# Mutating a nanobody against an Actinomycetes VOC family protein

The target was a VOC family protein from Actinomycetes: MSGRGLLGWPTWVGVVVEDLGSQRRFWGQLLGEPDSDAGPDYVQFDMGDGRRFELIERSKEPEYDRVRFQVGFEVDDIHKVRDELIKRGVEPITEIVADANTPWAYFRDPEGNVFEIKQRTSSTAS

The starting nanobody, numbered sequentially along its chain, was: QVQLQESGGGLVQPGGSLRLSCAASGSARRINFAGWYRQAPGKQRELVAAINHYGDTYYADSVKGRFTISRDNAKNTVYLQMNSLKPEDTAVYYCTALLLFSINDYWGQGTQVTVSS

The predicted pose of the binder on its target:
């Protein structure tokens, strides 16, 4: 991890799609069966090692007009990363919600895009 | 227009129970994460419980073992079951949520919980 920035490789990436049914079939053939927790507009693929690839059907609501994707980044020390992000002027949406498994927090980038930081404390728990 | 509607607050005797609900309306999107904060007069607002769409939960030490957060995706609603209530749990309880792929966090108006003899 030496020489890398504050954020690790994404623990999940979610992509907005126009037609969830066809996209679920396309990605399902490449990634395997998605998780059974999918709602009518949302699909998750387990990529192993606690990582996920996600699809969400595009919403017509104005709030979502510019949303194309979201990411959750893995971090080594969520308290240090949150403090540094705030110091650099990155807008926090949530406080750190710590638990035994997966502390997390959400932030907004300078253009208003939402991203998550997530500290993994267990590599295989699910 | 997304709105969070809290309900279930009220007056209860010490040792009693209440169940708070927080329903998201105005969007078809599921709740990604939700939390309950509380604020007593003269105190800072504190996070009491939180849940994400994976089902991971958080509880403040002062409520562990007494409060349970849960969600019903079909109703787009988050619940806080509060058992063994104490006078120090008296506060206004606020629901907050971020919907899936939303760029806005939302807050409810608050519901009063009063624990008194």
């Amino acid at each position: 991890m030496s020489g890398r920035g504050l954020l690790g490789w994404p623990t999940w990436v979610g992509v907005v799609v126009e037609d969830l049914g066809s996209q679920r079939r396309f990605w399902g053939q490449l990634l395997g069966e998605p998780d059974s927790d999918a709602g009518p507009d949302y699909v998750q693929f387990d990529m192993g090692d606690g990582r996920r690839f996600e699809l969400i059907e595009r919403s017509k609501e104005p709030e979502y007009d510019r949303v194309r994707f979201q990411v959750g980044f893995e971090v080594d020390d969520i308290h240090k990363v949150r403090d540094e992000l705030i110091k650099r002027g990155v807008e926090p949406i949530t406080e750190i919600v710590a638990d035994a498994n997966t502390p997390w927090a959400y932030f907004r980038d300078p253009e208003g895009n939402v991203f998550e930081i997530k500290q993994r404390t267990s590599s295989t728990a699910s | 227009q997304v709105q969070l509607q809290e309900s279930g607050g009220g007056l209860v005797q010490p040792g009693g129970s209440l169940r708070l609900s927080c329903a998201a309306s105005g969007s078809a999107r599921r709740i990604n994460f939700a939390g309950w904060y509380r604020q007593a007069p003269g105190k800072q607002r504190e996070l009491v419980a939180a849940i994400n769409h994976y089902g991971d939960t958080y509880y403040a030490d002062s409520v562990k073992g007494r409060f349970t957060i849960s969600r019903d995706n079909a109703k787009n609603t988050v619940y806080l079951q509060m058992n063994s209530l104490k006078p120090e749990d008296t506060a206004v309880y606020y629901c907050t949520a971020l919907l899936l792929f939303s760029i806005n966090d939302y807050w409810g108006q608050g519901t009063q919980v009063t624990v008194s003899s």

All structures and binding outcomes here were predicted by computer, and none was measured in an experiment.

## 1. p.Asn52Trp, p.Phe101Ser and p.Asn104His

The first mutant combined p.Asn52Trp in CDR2 with p.Phe101Ser and p.Asn104His in CDR3, and was predicted to bind far worse than the starting baseline. It could not be placed reliably on the target. Originally, binder Asn52 lay against target Trp104, Asn104 against target Glu63, and Phe101 among target Gly14, Val16, Ile56, Val67 and Gln70. Serine probably left that largely nonpolar pocket unfilled, though any of the mutations could have contributed.

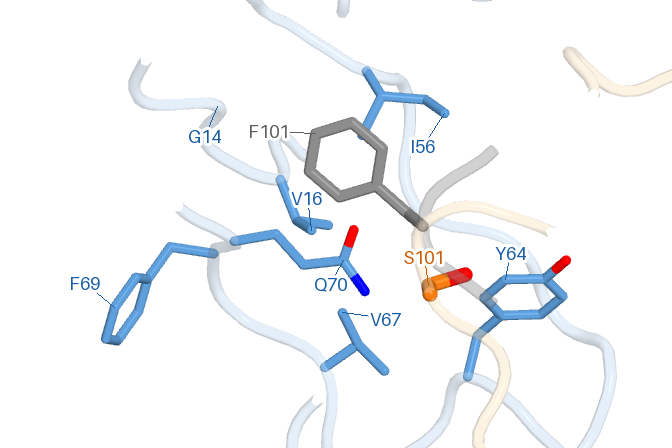
The p.Phe101Ser mutation laid onto the earlier pose, with the old side chain gray, the new one orange and target residues, including Val16, Ile56 and Val67, blue. These views use one predicted model apiece and draw its polar contacts as dashes; the text counts only contacts that most of the models share.

## 2. p.Arg30Ser and p.Asp56Asn

With p.Arg30Ser in CDR1 and p.Asp56Asn in CDR2, the modelled interaction got weaker. Binder Arg30 had only grazed target Ala38, Gly39 and Pro40, and Asp56 had brushed target Thr102 and Trp104. Both mutations removed a charge, but the mutant's placement was uncertain, and such marginal contacts did not explain the loss.

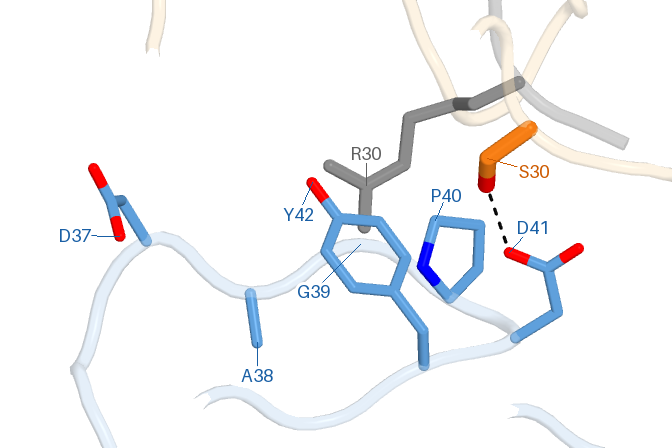
The p.Arg30Ser mutation beside target residues Asp37 to Tyr42.

## 3. p.Asn32Phe

The single CDR1 mutation p.Asn32Phe made the modelled interface deteriorate. Binder Asn32 had hydrogen-bonded to target Tyr106, which a phenylalanine side chain cannot do. The rigid ring may also have been too bulky, although no dependable binding geometry emerged to confirm this.

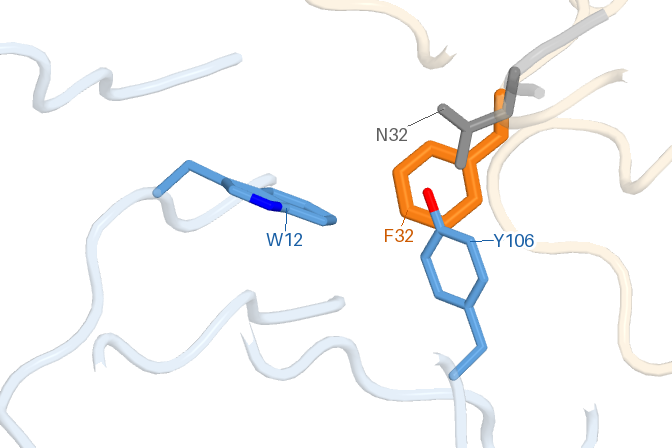
The p.Asn32Phe mutation with target Trp12 and Tyr106.

## 4. p.Asn32Leu, p.Phe101Tyr and p.Ile103Thr

Carrying p.Asn32Leu in CDR1 plus p.Phe101Tyr and p.Ile103Thr in CDR3, this mutant was predicted to bind better and became the baseline. Binder Leu32 exchanged the hydrogen bond for packing against target Trp12 and Tyr106, suggesting that the bond was dispensable. Binder Tyr101 kept the pocket contacts, reached target Phe69, and hydrogen-bonded to target Glu54 and, through its backbone, Gln70. Tyrosine's hydroxyl plausibly suited a greasy pocket bordered by an acid.

Binder Thr103 retained the backbone bond to target Arg108, lost that to Glu63, and rested on Gly112 instead of Val114. No mutation could be credited individually.

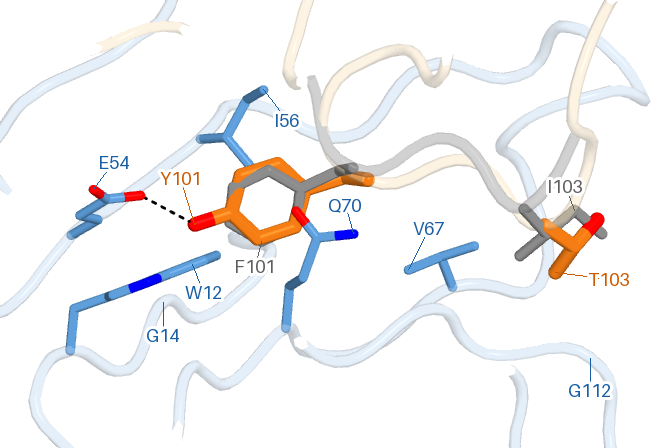
The p.Phe101Tyr and p.Ile103Thr mutations with target residues including Glu54, Gln70 and Gly112.

## 5. p.Tyr58Asn and p.Ser102Pro

Pairing p.Tyr58Asn in CDR2 with p.Ser102Pro in CDR3 weakened the modelled interaction. Binder Tyr58 had covered target Val97 and Ala98, whereas asparagine left Val97 and hydrogen-bonded to the target backbone at Asn101 and Thr102. Proline, like serine, touched target Tyr64. The nanobody shifted, gaining salt bridges but losing packing on target Tyr42, Ile56 and Trp104, so the new polar contacts apparently did not compensate.

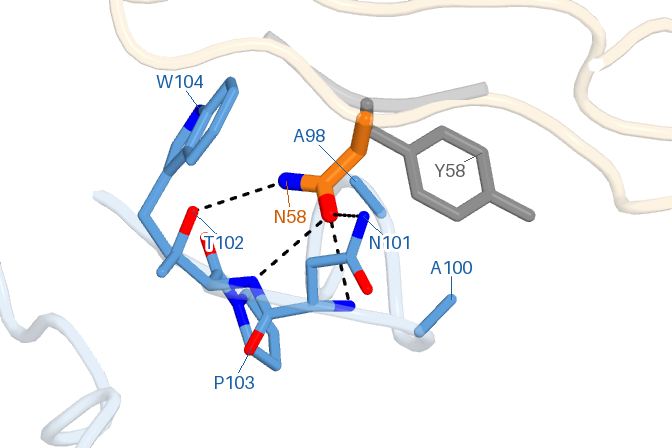
The p.Tyr58Asn mutation near target Ala98, Asn101 and Thr102, with the old binder laid onto the new pose.

## 6. p.Thr103Pro

After p.Thr103Pro in CDR3, predicted binding was essentially unchanged, and the baseline kept threonine. Proline preserved the backbone bond to target Arg108 and leaned on Tyr64 and Val67 in place of Gly112. Changes elsewhere may have cancelled out: binder Arg29 gained a salt bridge to target Asp41, for example, while binder Leu32 lost its packing on target Trp12.

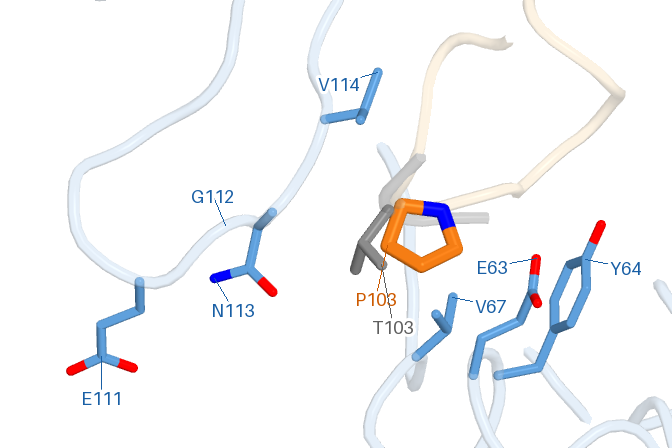
The p.Thr103Pro mutation near target Tyr64, Val67 and Gly112.

## 7. p.Thr57Tyr and p.Tyr101His

When p.Thr57Tyr in CDR2 accompanied p.Tyr101His in CDR3, the modelled interface deteriorated sharply. Binder position 57 only skimmed target Asp99 and Trp104, before and after. Binder His101 kept target Val16 but lost the rest of the pocket, including the bonds to Glu54 and Gln70, and lay against Glu57, Arg58 and Tyr64. The smaller, more polar ring therefore seemed the likelier cause.

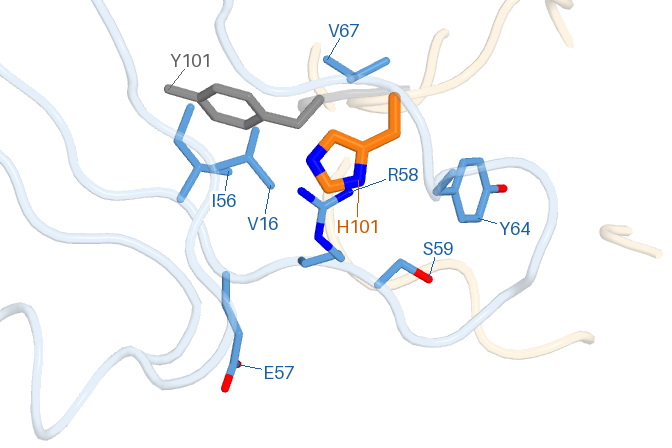
The p.Tyr101His mutation among target Val16, Glu57, Arg58 and Tyr64.

## 8. p.Ala50Val and p.Tyr59Glu

The CDR2 mutations p.Ala50Val and p.Tyr59Glu gave a mutant predicted to bind worse. Binder Ala50 had scarcely reached target Val97, whereas valine met target Trp104. Binder Tyr59 had grazed target Asp99, while glutamate made no lasting contact. Binder Leu98 also left target Ile93 and Tyr106 for Val114. That rearrangement, or repulsion from target Asp99, could have been responsible.

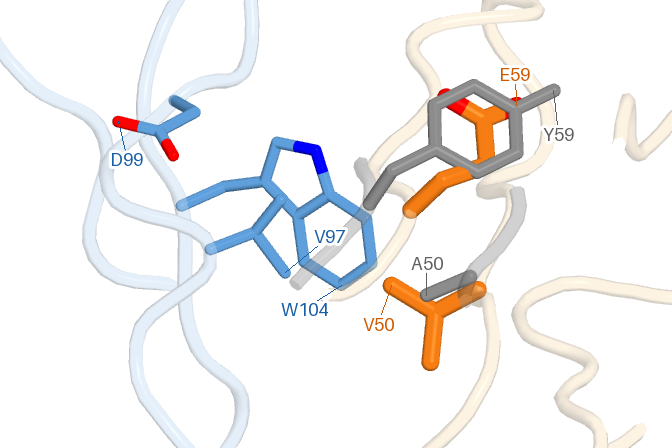
The p.Ala50Val and p.Tyr59Glu mutations with target Val97, Asp99 and Trp104.

## 9. p.Ser102Asn

With p.Ser102Asn in CDR3, the modelled interface improved, and the mutation joined the baseline. Asparagine sat against target Tyr64 just as serine had, while the binder's framework residue Val2 gained contact with target Glu63. The gain belonged to this mutation alone, but the local contacts did not reveal why.

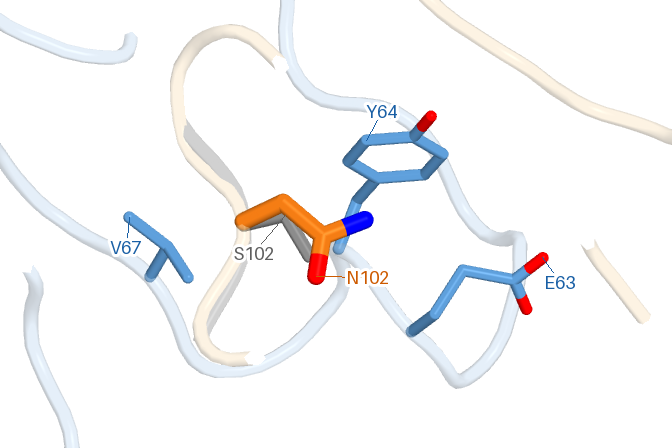
The p.Ser102Asn mutation beside target Glu63, Tyr64 and Val67.

## 10. p.Tyr54Phe and p.Leu100Phe

Introducing p.Tyr54Phe in CDR2 and p.Leu100Phe in CDR3 made the modelled interaction stronger, and both were carried forward. Binder Phe54 gave up tyrosine's hydrogen bond to target Trp12 but stayed against that ring and also reached Arg52 and Lys118. Binder position 100 moved from target Tyr42 to Trp12.

In CDR1, Arg29 formed a salt bridge with target Asp41, while Arg30 paired with target Glu54 and lay against Tyr42. Aromatic packing and charge pairing probably both helped, though the mutations were not tested separately.

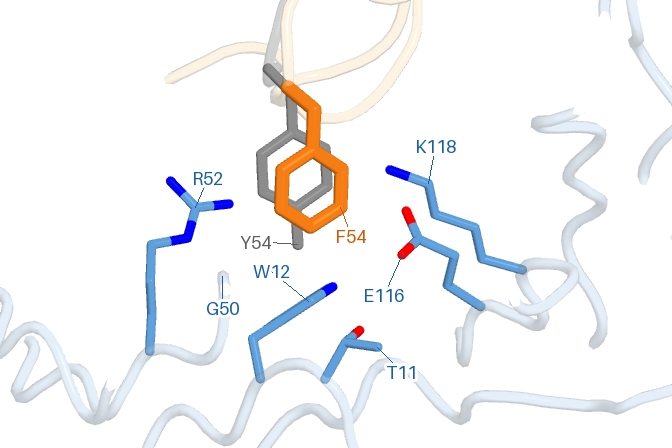
The p.Tyr54Phe mutation near target Trp12, Arg52 and Lys118.

## 11. p.Arg30Met

The CDR1 mutant p.Arg30Met was predicted to bind far worse than the new baseline. Methionine preserved the packing on target Tyr42 but, being uncharged, lost the salt bridge to Glu54. Binder His53 also traded its hydrogen bonds to target Trp12 and Glu116 for bonding to Glu54. Arginine, peripheral at the start, had apparently become important to the polar network.

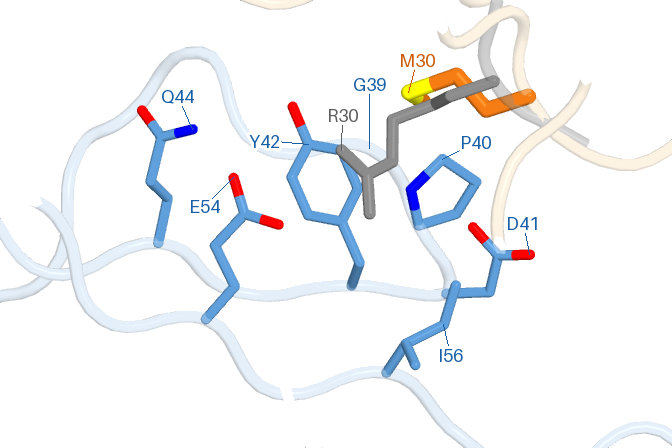
The p.Arg30Met mutation near target Tyr42 and Glu54.

## 12. p.Asn52Val, p.Tyr101Asn and p.Asp105Arg

Together, p.Asn52Val in CDR2 and p.Tyr101Asn and p.Asp105Arg in CDR3 left the modelled interaction much weaker. No trustworthy arrangement of the complex emerged. The mutations altered a residue resting on target Trp104, removed the pocket-filling ring, and put a positive charge where binder Asp105 had paired with target Arg108. Lost packing and repulsion were both plausible, but could not be separated.

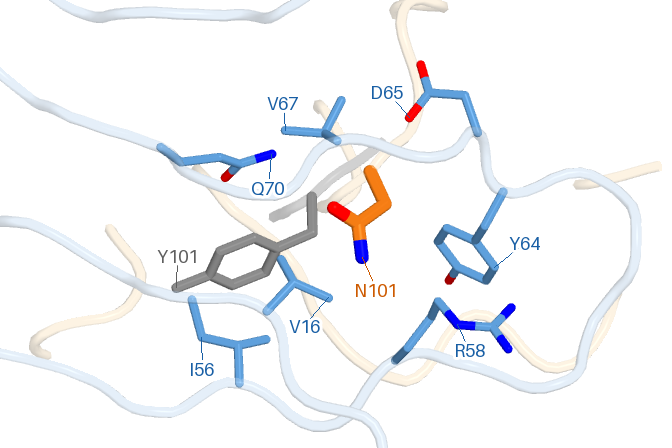
The p.Tyr101Asn mutation with target Val16, Ile56, Val67 and Gln70.

## 13. p.Tyr101Leu

On its own, p.Tyr101Leu in CDR3 caused the modelled interface to deteriorate greatly. Leucine still touched target Val16, Ile56, Val67 and Gln70, kept the backbone bond and added Arg58, but lost Gly14, Phe69 and the hydrogen bond to Glu54. Hydrophobicity alone thus seemed insufficient without the reach of a large aromatic ring.

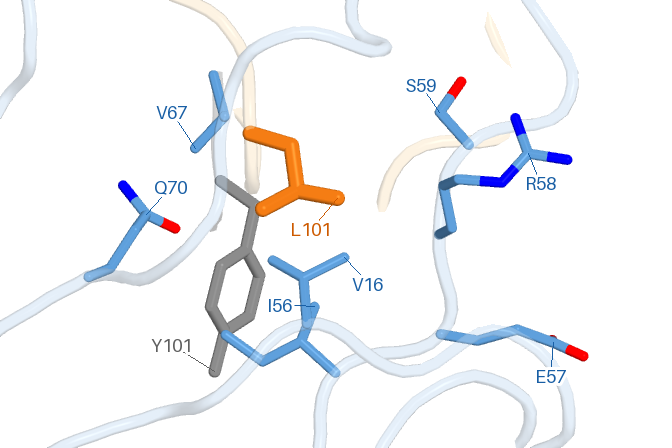
The p.Tyr101Leu mutation among target Val16, Ile56, Arg58 and Val67.

## 14. p.Arg30Lys and p.Tyr101Glu

A mutant bearing p.Arg30Lys in CDR1 and p.Tyr101Glu in CDR3 was predicted to bind much worse. Its position on the target remained unresolved. Lysine kept the charge that had paired with target Glu54, whereas glutamate would have brought a like charge toward that acid and into a largely nonpolar pocket. This looked unfavorable, although lysine may have contributed too.

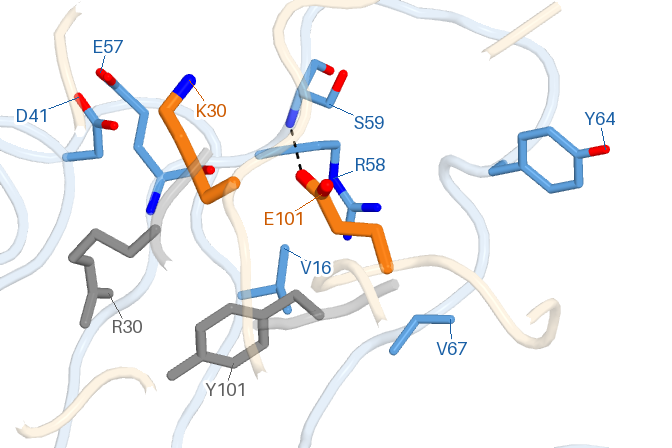
The p.Tyr101Glu and p.Arg30Lys mutations with target residues including Val16, Asp41 and Tyr64.

## 15. p.Arg30Lys, p.Leu32Ile and p.Leu98Met

With p.Arg30Lys and p.Leu32Ile in CDR1 and p.Leu98Met in CDR3, the modelled interaction got far weaker. Binder Lys30 stayed on target Tyr42 without bridging to Glu54. Binder Ile32 kept target Tyr106 but lost Trp12, and binder Met98 kept target Ile93 while swapping Tyr106 for Val114. Each mutation was conservative, so side-chain shape probably mattered, though their individual shares were unknown.

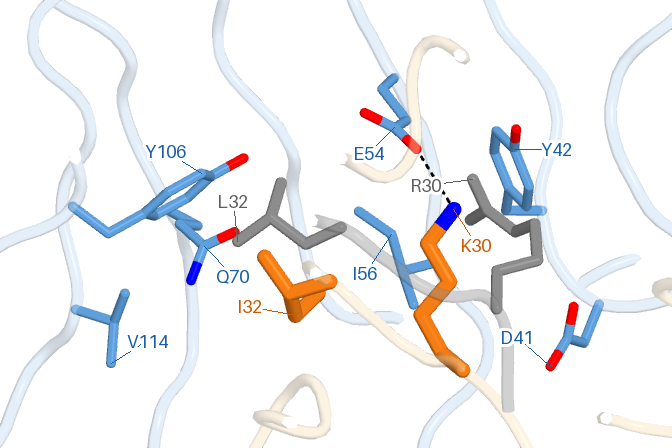
The p.Arg30Lys and p.Leu32Ile mutations near target Tyr42, Glu54 and Tyr106.

## What the predictions favored

The best design was mutant 10, predicted to bind far better than the start, with a confidently modelled interface. It carried p.Asn32Leu, p.Tyr54Phe, p.Leu100Phe, p.Phe101Tyr, p.Ser102Asn and p.Ile103Thr.

Its sequence was: QVQLQESGGGLVQPGGSLRLSCAASGSARRILFAGWYRQAPGKQRELVAAINHFGDTYYADSVKGRFTISRDNAKNTVYLQMNSLKPEDTAVYYCTALLFYNTNDYWGQGTQVTVSS

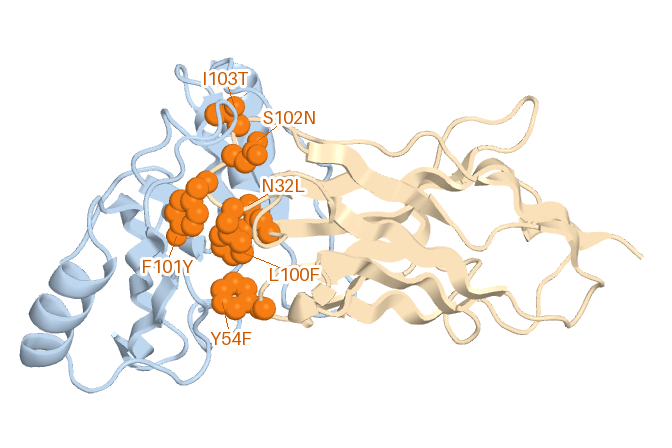
The whole final complex, with the target pale blue, the binder pale orange and side chains that differ from the start as orange spheres.

The predictions most clearly favored tyrosine at binder position 101, filling the target's Val16, Ile56 and Val67 pocket and bonding to Glu54, with arginine at binder position 30 pairing with that same acid. They also favored asparagine over serine at binder position 102. Nonpolar packing around target Trp12 came from binder Leu32, Phe54 and Phe100, each introduced only alongside other mutations.

Supporting contacts included binder Tyr58 on target Val97 and Ala98, and salt bridges from binder Arg29 and Asp105 to target Asp41 and Arg108, respectively. Binder position 103 bonded through its backbone and accepted threonine or proline.

The predictions argued against smaller or nonaromatic side chains at binder position 101, replacing the arginine at 30, and phenylalanine at 32. Even swaps that preserved charge or hydrophobicity warranted caution, since this surface appeared to reward reach and shape as well.